# Side-chain replacements in a minibinder against a DUF937 domain-containing protein

The starting design is a three-helix minibinder of 67 residues, set against a largely helical surface of a DUF937 domain-containing protein from Acetobacteraceae. All structures and effects described here are computed predictions, untested by experiment.

Target sequence: MTESNFFTRAGDFLTGATGDHSGLITVLNEILGPITRKDQPTRLEARSKTPEVFDTVSQWQQQDKPPATTESMIRTLFSDAEIRRFSDETGLSAPAAMEILKVIVPLCARDRKRRQLRVPDEAT

Starting design: SSSLEEEYEAEARDVERELIEMGIDPDLVEYTVRELVEIAKANGLSLDEFERMLRFLAEIFLDFLEQ

Here is the predicted structure of the unmutated complex.
């Protein structure tokens, strides 16, 4: 019996995800912004143009497993060019790219807020 | 019934296991991978496109760990 094929495949999978031709981390940082200091808004907070949008983003940031959001919310928070670039860089069709954004954006809002709150005062 | 759905589930299980072994919260991994399976089913994604979607999810979780 061979060693687990999943472990070997998963290693190749993760290597491909972080390889040179993978622009995904770059696109993610441009879409969601880097981790900011506690005294600065997150990218999504900065883009929340109305109280309703701000409340929605705040809810994601407080939830352990924030639910997928709507296409309308994604288009409110991100420009068509940013969404198109995400589709192009991931290689996903436009419909599939929108669907995954609806899932991941709330999760990233949560994570970036949690990381922001943990930034030491000395950190930049 | 479709063997494609079985392939989605098999790929999902494999990726879930690896991400959890790397230290990602098991509840978060299961929730997100399940969402991606449902997206794949609803949109009729090829297995190749589903694997790209899983690869993107893995990059996001790795980014969560790096910072």

Helix 3 supplies most of the hydrophobic interface, with Met53, Phe56, Ile60 and Phe64 covering a surface that includes target Leu92, Ile100, Ile104 and Leu107. Helix 2 lies against the target loop from Lys65 to Ala68 and the helix bearing Val103, while helix 1 meets target Phe6, Phe7 and Arg9. Each candidate is made from the working design, the best so far, and compared with it.

## Aspartate 14 to serine and leucine 28 to arginine

When introduced into this binder, these replacements are predicted to impair binding severely. Asp14, in helix 1, only grazes target Phe6, whereas binder Leu28, in helix 2, rests on target Leu107. A positive charge may be unwelcome there, but the candidate cannot be placed reliably, and neither replacement is kept.

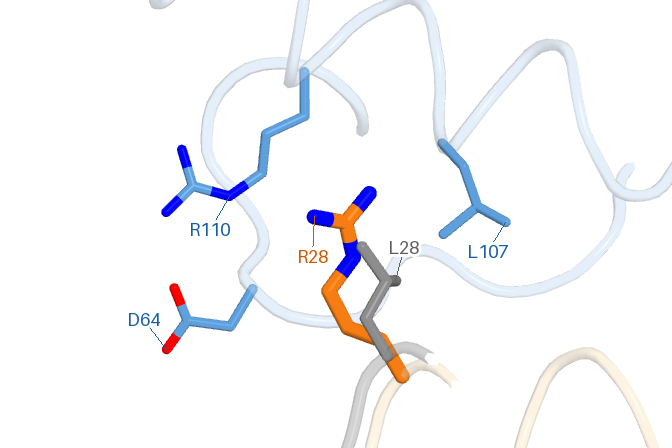
Leucine 28 to arginine, with the old side chain gray, the new one orange, and target Asp64, Leu107 and Arg110 blue. The close-ups each come from a single predicted structure, whose polar contacts are dashed; the discussion ignores those that don't recur across predictions.

## Glutamate 35 to phenylalanine and methionine 53 to leucine

According to the structural model, this pair greatly decreases binding. Glu35 in helix 2 contacts target Val103, and Met53 lies against target Leu92 and Ile100. Branched leucine may fit less well than flexible methionine, although no dependable complex emerges to show this. The starting design stands.

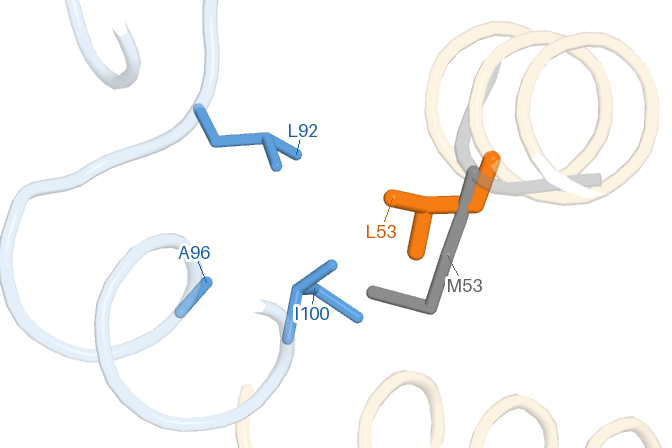
Methionine 53 to leucine, beside target Leu92, Ala96 and Ile100.

## Aspartate 14 to methionine and phenylalanine 64 to glutamate

For this binder, the combination is expected to hinder binding and is set aside. Met14 makes no lasting contact. Phe64 covers target Leu107, Cys108 and Asp111, whereas Glu64 forms a salt bridge with target Arg110 but approaches the negative Asp111. Repulsion and lost packing plausibly outweigh that bridge, and hydrogen bonds to target Ser93 and Arg115 also disappear.

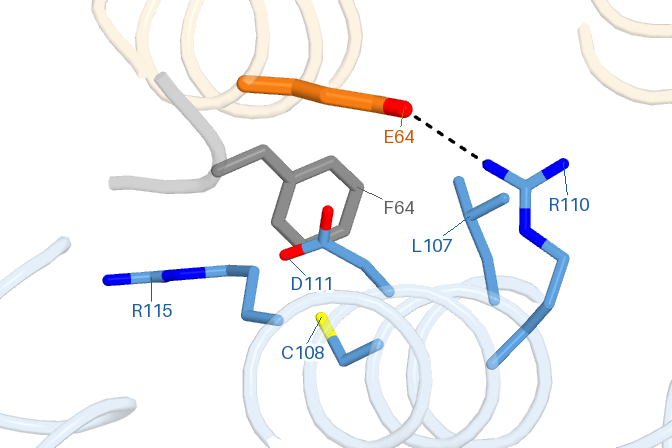
Phenylalanine 64 to glutamate, among target Leu107, Cys108, Arg110 and Asp111.

## Glutamate 11 to tyrosine and phenylalanine 56 to arginine

These replacements likely make a much looser binder than the working design, and are discarded. Tyrosine cannot reproduce the salt bridge from Glu11, in helix 1, to target Arg9. Arginine brings charge to where Phe56 meets target Leu24, Phe86, Thr90, Ile100 and Ile104. That mostly nonpolar site probably disfavors it, though the new arrangement is uncertain.

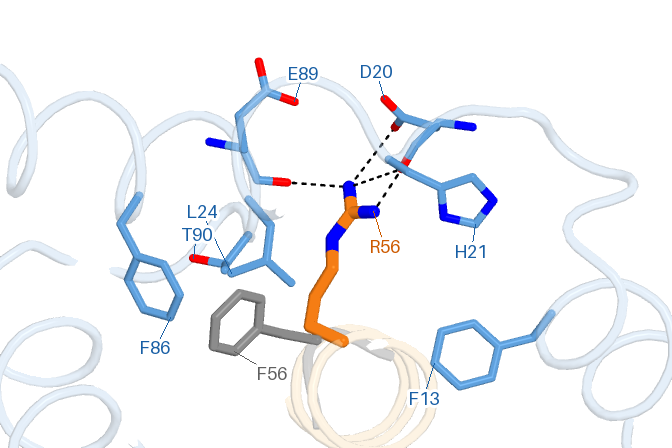
Phenylalanine 56 to arginine, near target Leu24, Phe86 and Thr90.

## Glutamate 18 to alanine and arginine 55 to valine

Introduced together, these replacements have little predicted effect and are not adopted. In helix 1, Ala18 gives up target Phe7 and just reaches target Leu14. In helix 3, Val55 settles against target Phe6 and Phe13, where arginine only brushed the latter. Phe56 meanwhile loses part of its packing, so gains and losses may cancel.

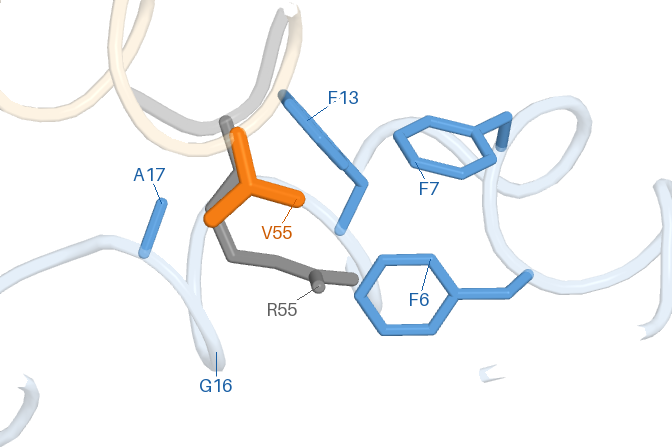
Arginine 55 to valine, with target Phe6, Phe7 and Phe13.

## Glutamate 11 to glutamine and phenylalanine 64 to leucine

The model indicates that this pair sharply decreases binding, so it is dropped. Neutral Gln11 loses the salt bridge to target Arg9, and the smaller Leu64 only skims target Asp111 and Arg115, leaving target Leu107 and Cys108. Either loss could contribute.

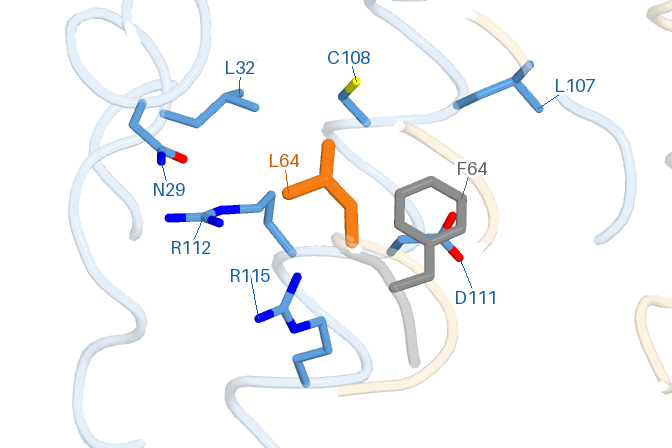
Phenylalanine 64 to leucine, with target Leu107, Cys108, Asp111 and Arg115.

## Asparagine 43 to alanine and glutamate 59 to alanine

For this binder, the two alanines are computed to be roughly binding-neutral. Position 43 in helix 2 loses its faint contact with target Pro95 and Glu99, and position 59 in helix 3 stays marginal near target Ile25. The binder shifts, but neither original side chain appears essential. The working design is unchanged.

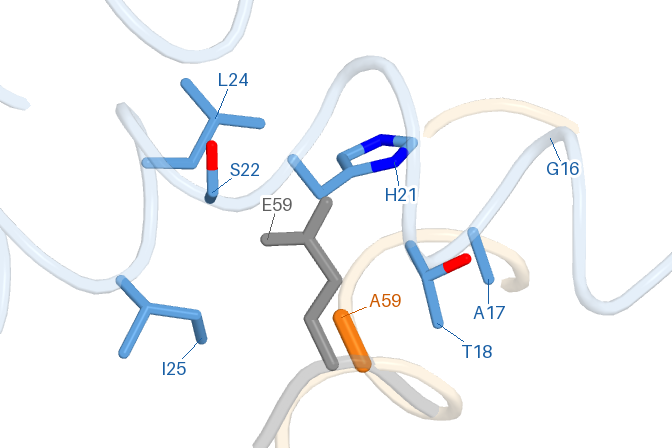
Glutamate 59 to alanine, near target Ala17, His21 and Ile25.

## Tyrosine 31 to phenylalanine and arginine 55 to lysine

This candidate is predicted to be a tighter binder and becomes the working design. Without its hydroxyl, residue 31 in helix 2 gives up a hydrogen bond to the backbone of target Ala68 and lays its ring against target Lys65 and Pro67. Binder Glu35 now bonds to that backbone instead. Lys55 also engages target Phe13 more fully than arginine did. Closer packing at either site may explain the gain.

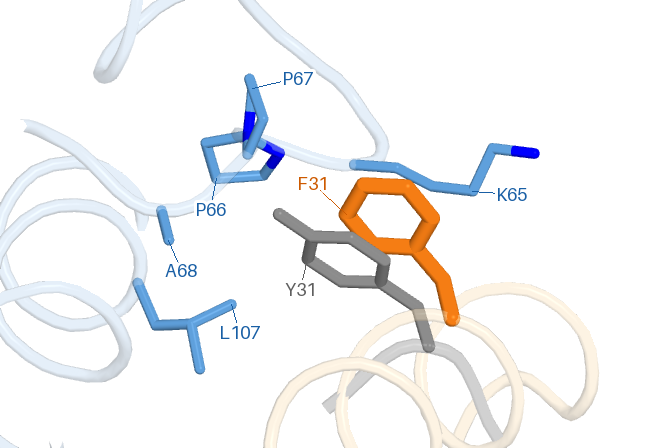
Tyrosine 31 to phenylalanine, beside target Lys65, Pro66, Pro67 and Ala68.

## Methionine 22 to arginine and phenylalanine 56 to threonine

When introduced into the working design, these replacements improve predicted binding, and both are carried forward. Arg22 in helix 1 retains methionine's contact with target Leu14. Residue 56 exchanges target Leu24, Thr90 and Leu92 for Phe86 and Ile100, while binder Met53 gains target Ala96. The smaller threonine may let helix 3 seat better, although its contribution is not isolated. The gain comes despite loss of the salt bridge from Glu11 to target Arg9.

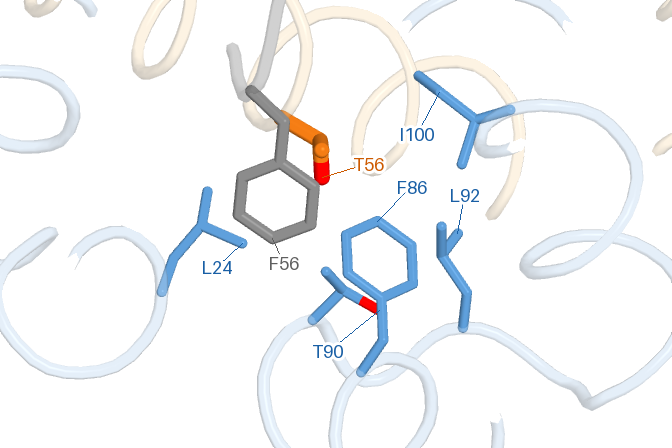
Phenylalanine 56 to threonine, among target Leu24, Phe86, Thr90, Leu92 and Ile100.

## Aspartate 14 to glutamate and methionine 53 to phenylalanine

According to the model, this pair greatly decreases binding, and it is not retained. Asp14 is peripheral, but Met53 now nestles among target Leu92, Ala96 and Ile100. With no trustworthy complex, one can only infer that a rigid ring, like leucine earlier, fits this space poorly.

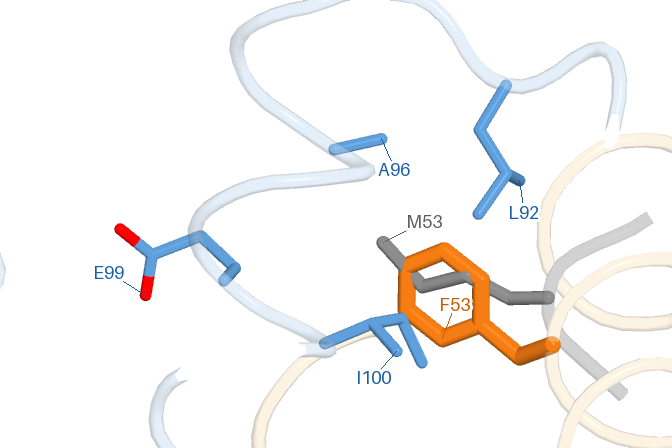
Methionine 53 to phenylalanine, with target Leu92, Ala96, Glu99 and Ile100.

## Alanine 42 to arginine and phenylalanine 64 to isoleucine

These replacements are expected to be about binding-neutral and are not kept. Position 42 in helix 2 stays clear of the target. Ile64 moves from the patch around target Leu107 to target Ile25 and Leu28, while binder Leu65 takes over target Cys108 and Asp111. This compensation may explain why the ring is dispensable here.

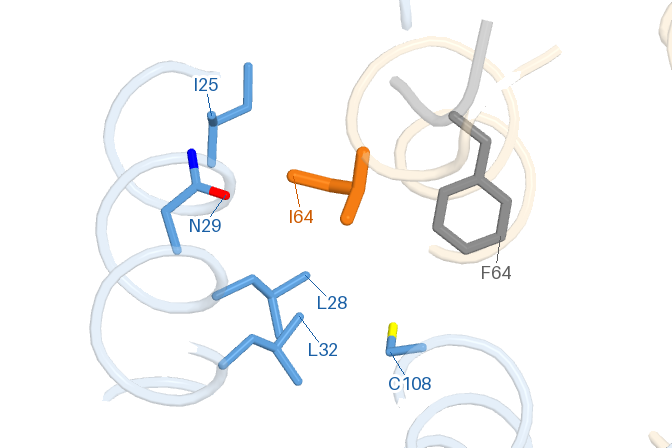
Phenylalanine 64 to isoleucine, with the old binder overlaid on the new pose near target Ile25, Leu28 and Cys108.

## Glutamate 49 to methionine and phenylalanine 61 to asparagine

The predicted result is a far looser binder with no well-defined placement, and the working design stands. In helix 3, Glu49 hydrogen-bonds to target Ser93 and its backbone, and Phe61 leans on target Leu107. Methionine lacks the carboxylate and asparagine the broad nonpolar face, so both could be costly.

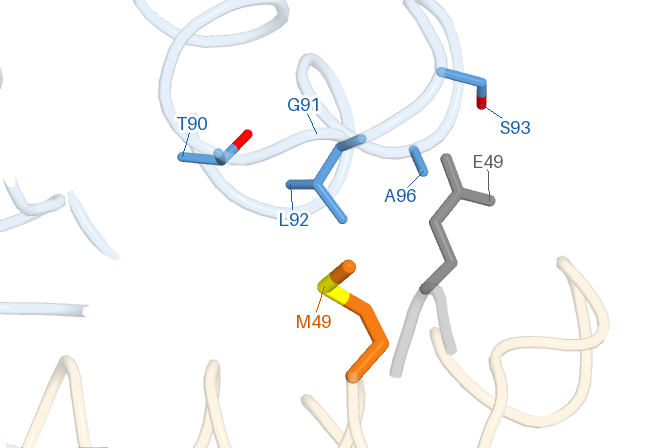
Glutamate 49 to methionine, beside target Leu92, Ser93 and Ala96.

## Leucine 28 to aspartate and aspartate 63 to glutamine

Introduced into this binder, the pair has no appreciable effect on modelled binding and is not adopted. Asp28 trades leucine's contact with target Lys65 for a salt bridge to target Arg110. Gln63, in helix 3, still touches target Ile25 but loses the salt bridge and backbone hydrogen bond to target Arg115. One charge pair may offset the other.

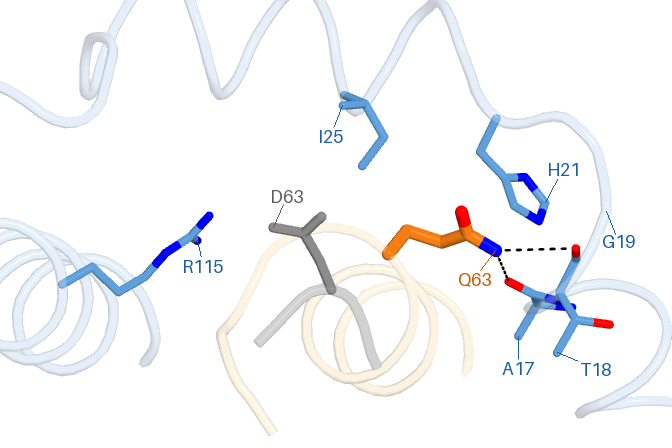
Aspartate 63 to glutamine, near target His21, Ile25 and Arg115.

## Glutamate 11 to aspartate and leucine 54 to serine

In the structural model, these replacements leave binding essentially unaffected. The shorter Asp11 no longer reaches target Phe7, and position 54 in helix 3 has no stable partner before or after. Binder Leu36 also loses target Ile100 and Val103 without evident cost. The working design remains.

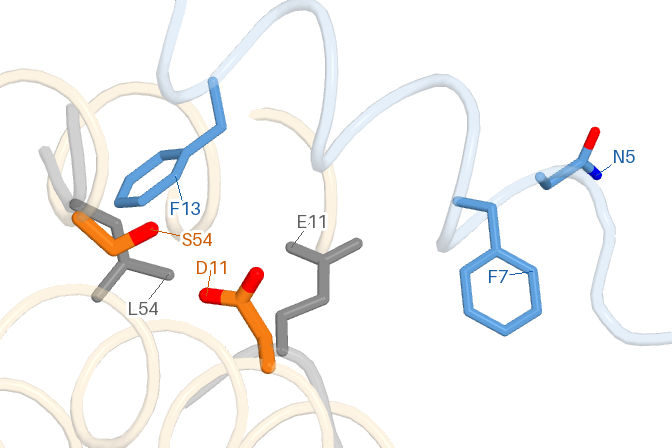
Glutamate 11 to aspartate and leucine 54 to serine, with target Asn5, Phe7 and Phe13.

## Leucine 36 to tyrosine and glutamate 49 to arginine

This pair is predicted to hinder binding strongly and is discarded. Tyrosine may crowd the space where Leu36, in helix 2, meets target Ile100 and Val103, and arginine cannot accept hydrogen bonds from target Ser93 as glutamate can. Without a reliable complex, both explanations are tentative.

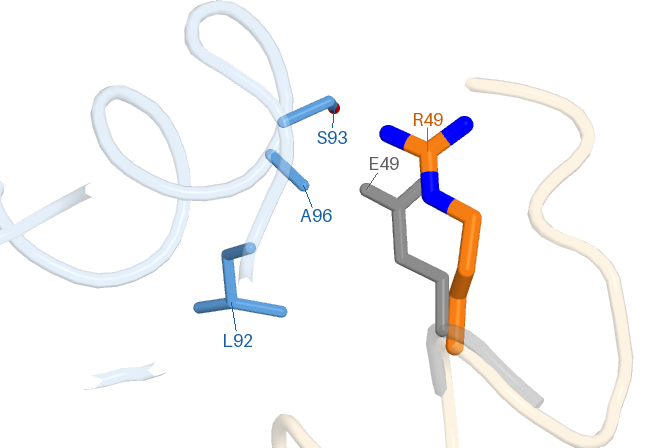
Glutamate 49 to arginine, overlaid on the earlier pose beside target Leu92, Ser93 and Ala96.

## Leucine 54 to glutamine and lysine 55 to tyrosine

Relative to the working design, this candidate is computed to be a looser binder and is not kept. Position 54 remains off the interface. Tyr55 extends beyond target Phe13 to Phe6, Arg9 and Ala10, hydrogen-bonding to the backbone of the last, while binder Met53 loses target Ala96. The contacts do not readily explain the decline.

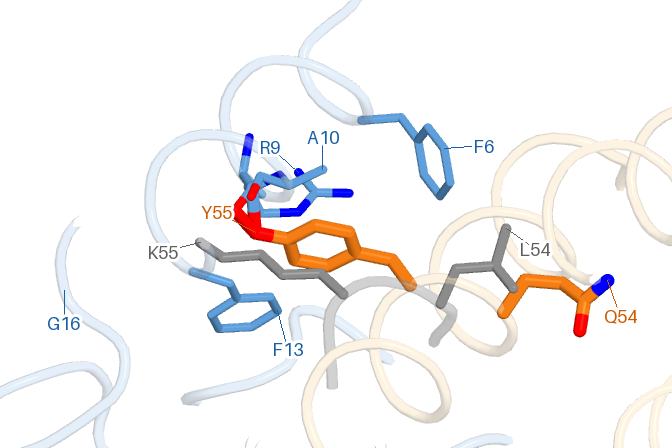
Lysine 55 to tyrosine and leucine 54 to glutamine, with target Phe6, Arg9, Ala10 and Phe13.

## Phenylalanine 31 to serine and glutamate 35 to tryptophan

Together, these replacements severely impair predicted binding and are dropped. Ser31 loses the ring's contacts with target Lys65 and Pro67, and Trp35 leaves target Pro67 and Ala68 for Glu99 and Val103. Release of this target loop probably matters, and binder Asp25 also comes near the like-charged target Asp64.

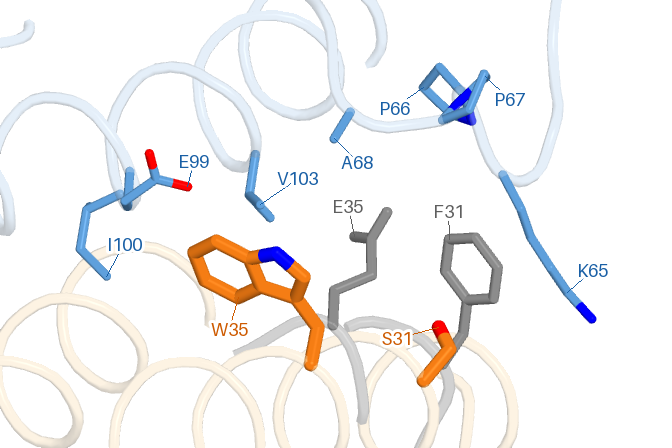
Glutamate 35 to tryptophan and phenylalanine 31 to serine, with target Lys65, Pro67, Ala68, Glu99 and Val103.

## Leucine 28 to phenylalanine and leucine 36 to glutamine

According to the model, this pair greatly decreases binding, and it is not retained. Phenylalanine adds bulk beside target Lys65, while glutamine puts a polar amide where leucine meets target Ile100 and Val103. Either could be disruptive, but the new contacts cannot be established.

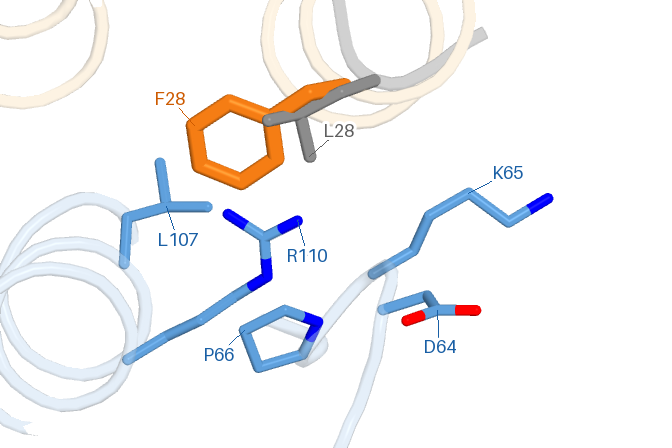
Leucine 28 to phenylalanine, overlaid on the earlier pose near target Lys65, Leu107 and Arg110.

## The final design and what the target favors

The best design carries tyrosine 31 to phenylalanine, arginine 55 to lysine, methionine 22 to arginine and phenylalanine 56 to threonine. It is predicted to bind far better than the start, with a confidently modelled interface.

Final design: SSSLEEEYEAEARDVERELIERGIDPDLVEFTVRELVEIAKANGLSLDEFERMLKTLAEIFLDFLEQ

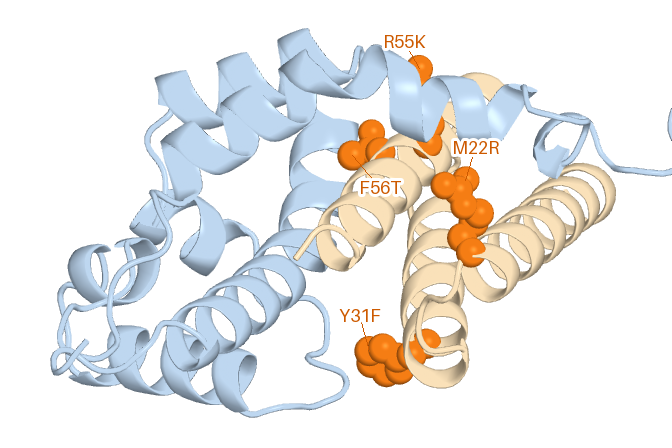
The final complex, with the target pale blue, the binder pale orange and side chains that differ from the start as orange spheres.

Because replacements come in pairs, preferences at single positions remain inferences. The predictions favor a nonpolar binder face of Leu36, Met53, Ile60, Phe61 and Phe64 along the target surface from Leu92 to Cys108, with compact Thr56 within it and Arg22 and Lys55 against target Leu14 and Phe13. Around this face, they favor Glu49 bonding to target Ser93, and an aromatic residue 31 with Glu35 holding the target loop from Lys65 to Ala68. An acidic side chain appears to serve about equally at binder position 63, facing target Arg115, or at 28, facing target Arg110.

The predictions disfavor candidates with a branched or aromatic residue at binder position 53, arginine at 28 or 56, a polar or bulky residue at 36, a large ring at 35, or loss of Glu49. At 64, glutamate and leucine accompany declines, while isoleucine is tolerated with a neighbor filling in. Binder positions 18, 42, 43 and 59 appear permissive, and added contacts alone do not ensure tighter predicted binding.